# A nanobody against the RelE toxin

The starting design was a 124-residue nanobody (VHH) modelled against the bacterial addiction module toxin RelE. Its CDR1 and CDR3 loops lay on a helical face of the target, and CDR2 reached the C-terminal tail. All structures here were generated by computation, and the effects on binding were predicted from them, not measured.

Target sequence: MPKIPVVFYRESDGTAPVLDWLDALPAKAQDKCRIKIERLYELGHELRRPEADLLRDGIYELRIGLQGMNYRILYFFHGRTAAVLAHGLVKERVVPSREIELALTRKRRFEQDPERHTYEET

Starting nanobody: QVQLQESGGGLVQPGGSLRLSCAASGFTFIFVQMSWVRQAPGEGREWVSGIRVGSGSTDYADSVKGRFTIARDNVKNTLYLLMDSLKSDDTAVYYCAKDFKFKASTDVGDYDSWGQGTQVTVSS

Here is the predicted structure of the unmutated complex.
């Protein structure tokens, strides 16, 4: 299977919510997230339970466990061209619906103008 | 365990060239910033160059632009610094460093892992 590019969603003002969320995590958690994001890059649509799962409406969760913490990165696919990281959170039992709705809002914005909502490194 | 090991330092004449290497292990090399940082005698640490492993984006301090080239080997997890047109002001201990943040940073206070350093001496 061809690898799928992994990109970070950005807001219209240029901020990248998943990058900001990741940068606020402890270093070990960031390293664990890095490993799981690499798995998504390598496997794309083939990444499955227990590492990822479909939540609803095209929003998937990437699962990162570390020291009893349940980190989640919500993502969606843009056709076959990218996996887009939309929202990061720490989960207790289930991903709350408002977190999924935030990711869905970002997906809709991204689909309207992918270039504008793709984070670009300088 | 994160390990960074620099090599390739030495004594060169002004105008000479060196290639520094940094062998990296104990972390995923993809989606990380690796940097070269130098410390001259009696000075603080100065960021020299960085590369974003995932995108391949590179950046350089103004003092080394056009003379130094940062590169990586995807397979070997090895970072390089090619130094050309060396000046006496380039004399320093050169460190390989890893940033724990996903966003690129030139602030050496953001780096969480450092090698032991390799000495570069440029003297006539």
């Amino acid at each position: 299977m061809p690898k799928i590019p992994v990109v970070f969603y950005r807001e219209s003002d240029g901020t990248a919510p998943v990058l900001d969320w990741l940068d606020a995590l402890p270093a070990k958690a960031q390293d664990k997230c890095r490993i799981k994001i690499e798995r998504l890059y390598e496997l794309g649509h083939e990444l499955r339970r227990p590492e990822a799962d479909l939540l609803r409406d095209g929003i998937y969760e990437l699962r990162i466990g570390l020291q009893g913490m349940n980190y989640r990165i919500l993502y969606f696919f843009h056709g076959r061209t990218a996996a887009v990281l939309a929202h990061g959170l720490v989960k207790e039992r289930v991903v709350p619906s408002r977190e999924i709705e935030l990711a869905l809002t970002r997906k809709r914005r991204f689909e309207q103008d992918p270039e504008r909502h793709t984070y670009e490194e300088t | 365990q994160v390990q960074l090991q620099e090599s390739g330092g030495g004594l060169v004449q002004p105008g000479g060239s060196l290639r520094l290497s940094c062998a990296a292990s104990g972390f995923t090399f993809i989606f990380v910033q690796m940097s070269w940082v130098r410390q001259a005698p009696g000075e603080g640490r100065e960021w020299v160059s960085g590369i974003r492993v995932g995108s391949g984006s590179t950046d350089y301090a103004d003092s080394v632009k056009g003379r130094f080239t940062i590169a990586r080997d995807n397979v070997k997890n090895t970072l390089y610094l090619l130094m050309d047109s060396l000046k006496s002001d380039d004399t320093a201990v050169y460190y390989c460093a890893k940033d724990f943040k996903f966003k690129a940073s030139t602030d050496v206070g953001d780096y969480d892992s450092w090698g032991q350093g390799t000495q570069v001496t440029v003297s006539s």

Residues are numbered sequentially along each chain, not by an antibody scheme. In CDR1, T28 and I30 rested against target E38, V32 against target R34, and F31 against target R34, I37 and E38. In CDR2, R52 and S55 made polar contacts with target E121. In CDR3, F102 sat among target L19, L22, Q30, R34 and I37, while K98 and K103 formed salt bridges with target D31 and D20, respectively.

Each round altered the best design so far, called the reference, and was compared with it.

## CDR3 and CDR1 on the helical face

Round 1 made K103->G, and the variant was predicted to bind less strongly than the reference. The lysine had lain against target L19 and D23, paired with D20 and hydrogen-bonded to D23 through its backbone. The glycine variant could not be placed with confidence, plausibly because it lacked both the charge and the long aliphatic stem. K103 stayed.

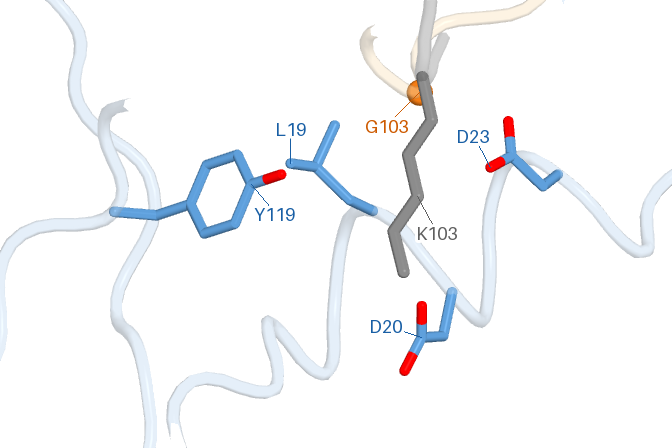
K103->G beside target L19, D20 and D23, with the old side chain gray, the new residue orange and the target's residues blue. Here and below, any dashes link polar atoms that lie close in one sampled model; the text goes by what most predictions agree on, which may be fewer bonds.

In round 2 the substitution was T28->S, and predicted binding improved. Threonine had simply leaned on target E38, whereas serine hydrogen-bonded to it and touched target R34. Binder F31 also gained contact with target V6. Losing the methyl group may have let CDR1 settle closer. This variant became the reference.

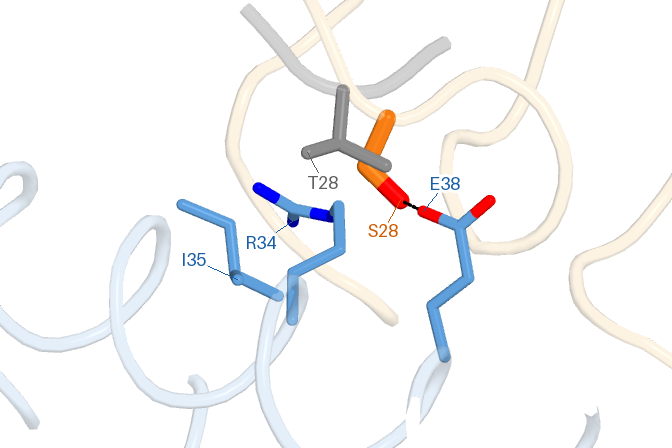
T28->S with target R34, I35 and E38.

Round 3 combined S28->T and K101->G, which greatly reduced predicted affinity. S28 had hydrogen-bonded to target E38, and K101 had lain against target D23 and bonded to its backbone. No reliable pose emerged for the variant. The reversion undid the previous gain, so the share owed to the glycine was unclear. Neither substitution was kept.

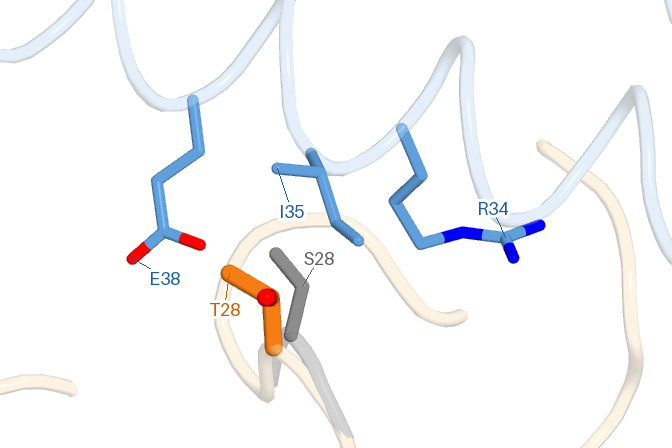
S28->T laid onto the earlier design's pose, near target R34, I35 and E38.

Round 4 introduced I30->R and V53->L, and the modelled variant seemed to bind more strongly than the reference. Isoleucine had touched target E38 and Y41, while arginine lay along Y41 and hydrogen-bonded to it. In CDR2, valine had lacked a steady partner and leucine just grazed target F8. Binder K98 regained its salt bridge with target D31, although like charges also drew close: binder K98 to target R34, and binder D112 to target D31. Both substitutions were carried forward, their separate effects unknown.

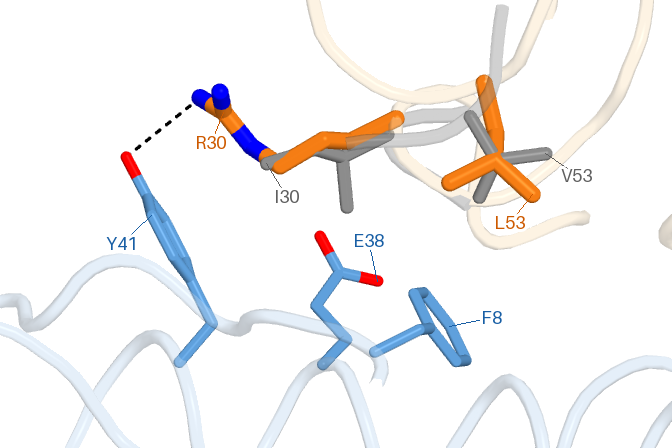
I30->R and V53->L with target F8, E38 and Y41.

Round 5 tested S28->A, and predicted binding held. Alanine gave up the hydrogen bond to target E38 but still fitted against R34 and E38, and the backbone of binder K101 gained a bond to target R34. This suggested that small size mattered more here than the hydroxyl. The reference kept serine.

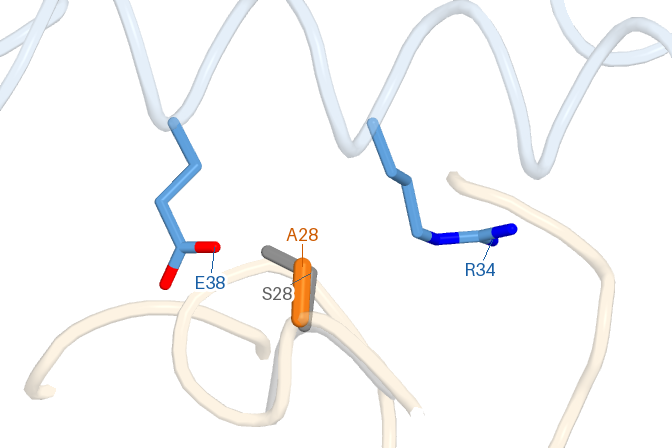
S28->A with target R34 and E38.

## Around target R34 and the C-terminal tail

In round 6, V32->E and S57->K were together neutral for predicted affinity. Glutamate kept valine's contact with target R34 and added a salt bridge to it, but sat near the like charge of target D31. Lysine lost serine's contact and hydrogen bond with target E121. Binder L53 settled against target F8, while the bridge from binder K98 to target D31 disappeared, along with the two earlier like-charge pairings. Gains and losses may have cancelled, and the reference was unchanged.

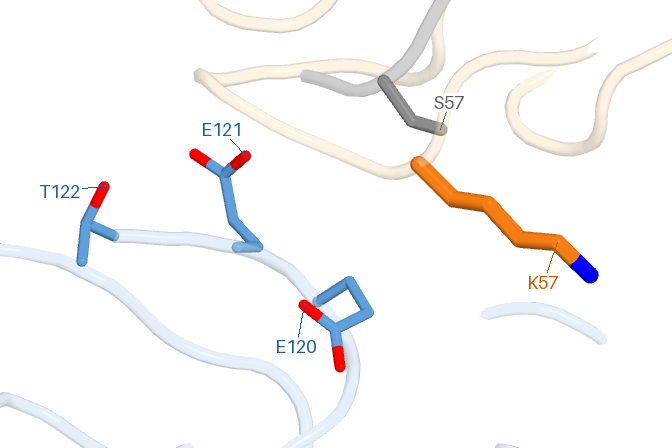
S57->K beside target E120, E121 and T122.

## The CDR3 tip and the CDR1 edge

Round 7 made K103->Y, and the variant was predicted to bind far less strongly than the reference. It had no dependable placement on the target. Tyrosine could offer a surface to target L19 but no positive charge to D20. Taken with the glycine result, this pointed to a need for a flexible, basic side chain beside target D20 and D23. K103 was retained.

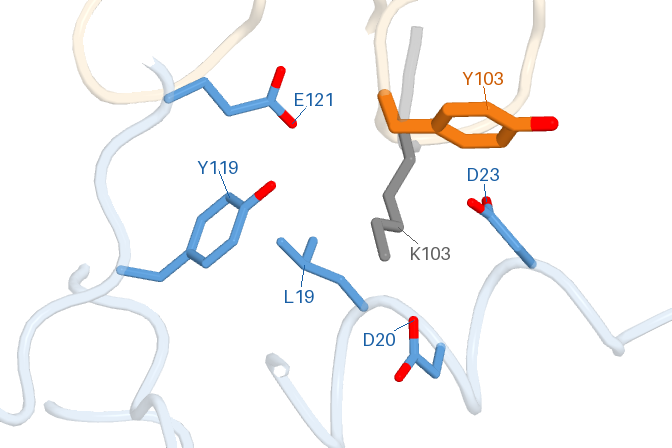
K103->Y laid onto the earlier design's pose, with target L19, D20, D23 and Y119.

Round 8 paired R30->S with F102->G, and computed binding worsened sharply. The pair removed the arginine that bonded to target Y41 and the ring lodged among target L19, L22, Q30, R34 and I37, leaving the pose uncertain. Emptying a largely hydrophobic pocket would be expected to cost binding, but either change could have contributed. Both were discarded.

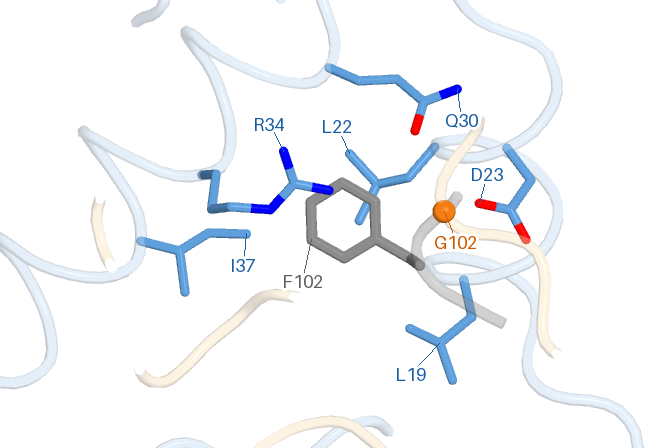
F102->G laid onto the earlier design's pose, among target L19, L22, Q30, R34 and I37.

The F100->I substitution of round 9 left predicted affinity about the same. Isoleucine preserved the contact with target A27 and the backbone hydrogen bond to target R34, but not the contact with Q30. Elsewhere, binder F102 lost touch with target I37, binder L53 met target F8, and the backbone of binder A104 bonded to target E121. The ring at position 100 appeared dispensable, though the reference stayed as it was.

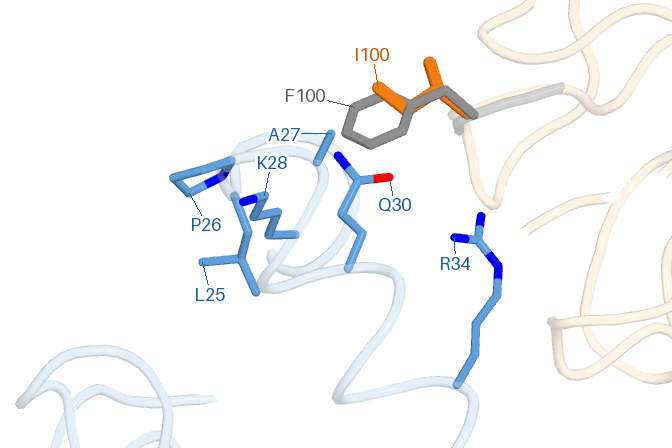
F100->I near target A27, Q30 and R34.

Round 10 made R30->P, and the modelled variant seemed to bind much more weakly than the reference. Arginine had lain on target Y41 and hydrogen-bonded to it, whereas the proline variant found no convincing pose. Proline could not supply that bond and may also have distorted the CDR1 backbone. R30 stayed.

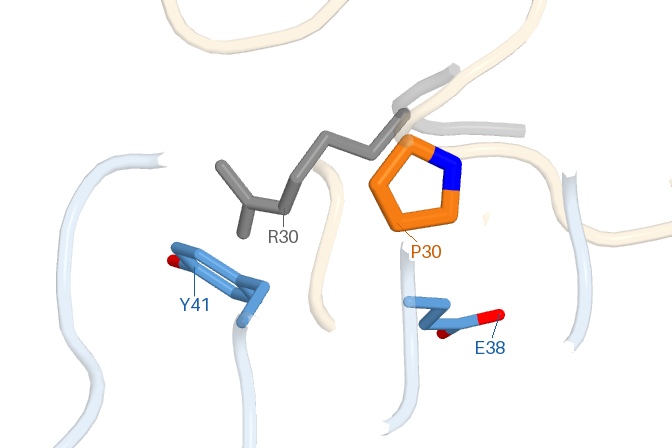
R30->P with target E38 and Y41.

## Along the target helix from A27 to Y41

Round 11 examined V32->A, and predicted binding improved. Valine had pressed against target R34, which alanine only brushed, and binder K101 lost its hydrogen bond to the backbone of target D23. These contacts did not explain the gain. A32 entered the reference.

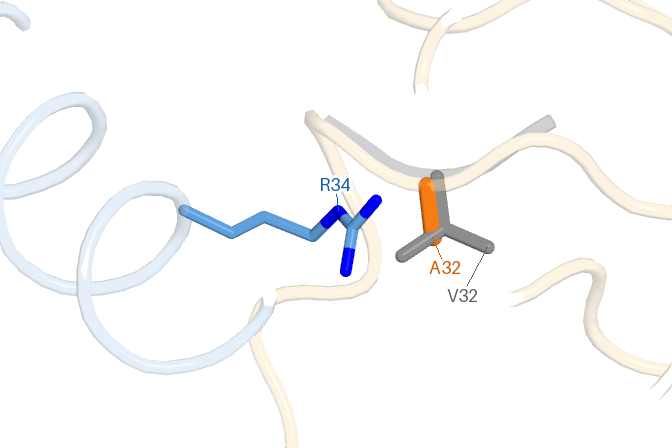
V32->A beside target R34.

In round 12, the CDR3 substitution D99->S reduced predicted affinity. Both residues made only glancing contact with target R34, but neighbouring binder F100 lost its contact with target Q30. The aspartate may have helped shape the loop, and it was kept.

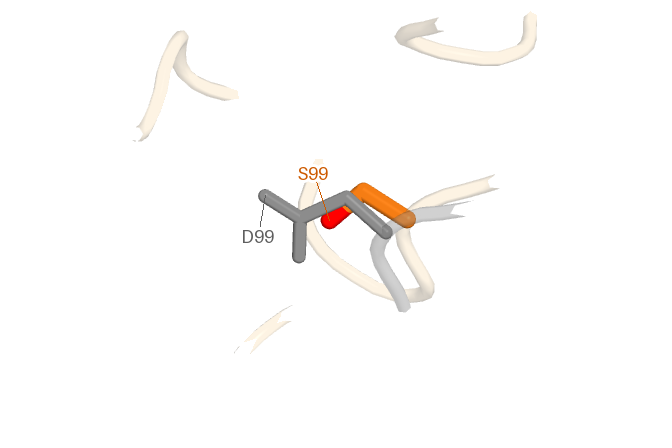
D99->S, with no target residue close enough to be drawn.

Round 13 brought F100->K and S105->T, and the variant was predicted to bind more strongly than the reference. Like phenylalanine, lysine lay against target A27 and Q30 and bonded to R34 through its backbone. Position 105 had no steady target contact before or after. Binder R30 gained a salt bridge with target E38, while binder K103 lost some contact with target D23. The new bridge may have helped, but neither substitution could be credited alone. Both were carried forward.

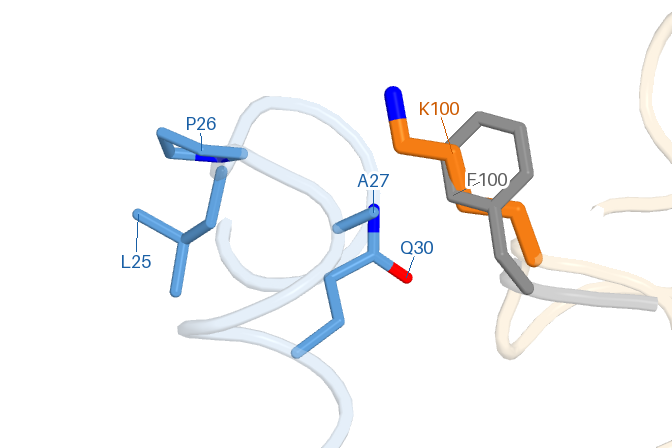
F100->K with target L25, P26, A27 and Q30.

In round 14 the substitution was S28->Y, and predicted binding worsened greatly. Tyrosine touched target I35 and E38, giving up serine's contact with R34 and its hydrogen bond to E38. In CDR3, K98 lost its bridge to target D31 and K100 came away from target A27 and Q30. The bulky ring probably shifted the nanobody on the helix. S28 remained.

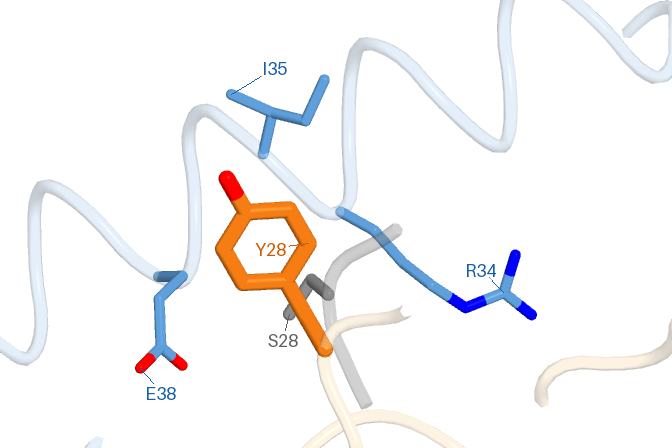
S28->Y with target R34, I35 and E38.

Round 15 combined R30->K and D112->N, which lowered predicted affinity. Lysine still lay on target Y41 but made neither the hydrogen bond to it nor the salt bridge with target E38, and binder S28 also lost some contact with E38. Asparagine removed a like charge near target D31 and grazed target A27. Losing arginine's branched polar head may have outweighed that relief, though the changes were not tested apart. Neither was kept.

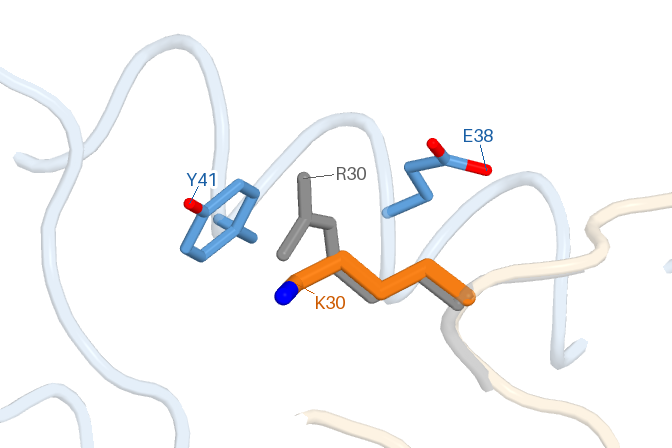
R30->K with target E38 and Y41.

## CDR2 and the pocket under CDR3

Round 16 made S57->T, and the modelled variant seemed to bind about as strongly as the reference. Serine had hydrogen-bonded to the backbone of target E121, while threonine made no lasting contact. That bond to the tail therefore appeared to contribute little. The reference kept S57.

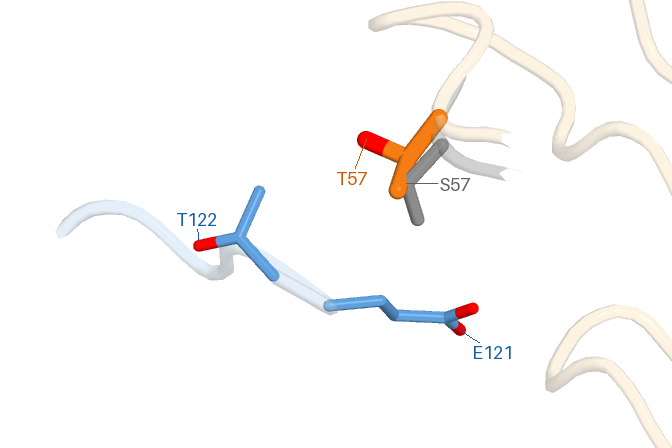
S57->T beside target E121 and T122.

Round 17 paired G56->R with F102->D, and computed binding fell steeply. G56 had had no steady target partner, whereas F102 had filled the pocket lined by target L19, L22 and I37. The variant could not be positioned reliably. A carboxylate in that nonpolar site was a likely cause, though the arginine could not be excluded. Both were dropped.

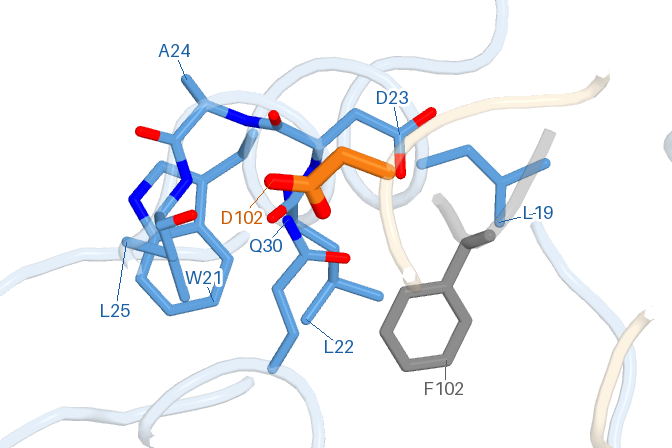
F102->D laid onto the earlier design's pose, near target L19, L22, D23 and Q30.

## The interface as a whole

The best design was the reference established in round 13, carrying T28->S, I30->R, V32->A, V53->L, F100->K and S105->T. It was predicted to bind far better than the starting design, and its interface was modelled with confidence.

Final nanobody: QVQLQESGGGLVQPGGSLRLSCAASGFSFRFAQMSWVRQAPGEGREWVSGIRLGSGSTDYADSVKGRFTIARDNVKNTLYLLMDSLKSDDTAVYYCAKDKKFKATTDVGDYDSWGQGTQVTVSS

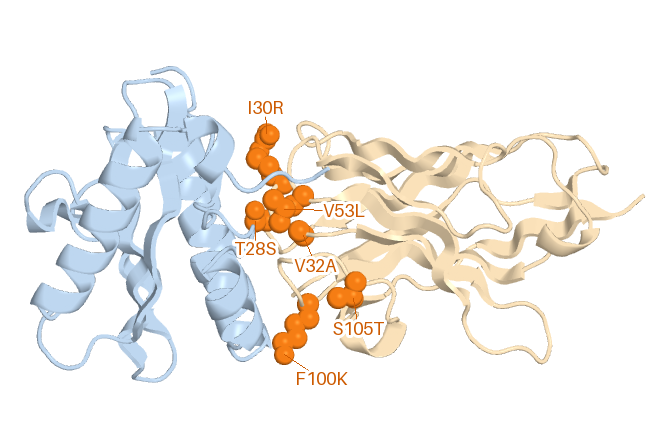
The whole final complex, with the target pale blue, the binder pale orange and the side chains that differ from the start as orange spheres.

The predictions favored a binder that held the target's helices with both CDR3 and CDR1. In CDR3, that meant a large hydrophobic residue, F102, in the pocket by target L19, L22 and I37, although it was only ever replaced alongside another residue. It also meant a basic K103 beside target D20, and keeping D99 despite its scant contact. Position 100 accepted phenylalanine, isoleucine or lysine, each preserving the backbone bond to target R34.

In CDR1, the predictions favored serine or alanine at 28, alanine at 32, and arginine at 30 to reach target E38 and Y41. Binder F31 and K98 also engaged the target but were never varied, while the contact from binder S57 to the tail seemed optional. The changes to avoid, by these predictions, were bulk at 28, proline at 30, loss of the positive charge at 103 and, probably, a tiny or acidic residue at 102.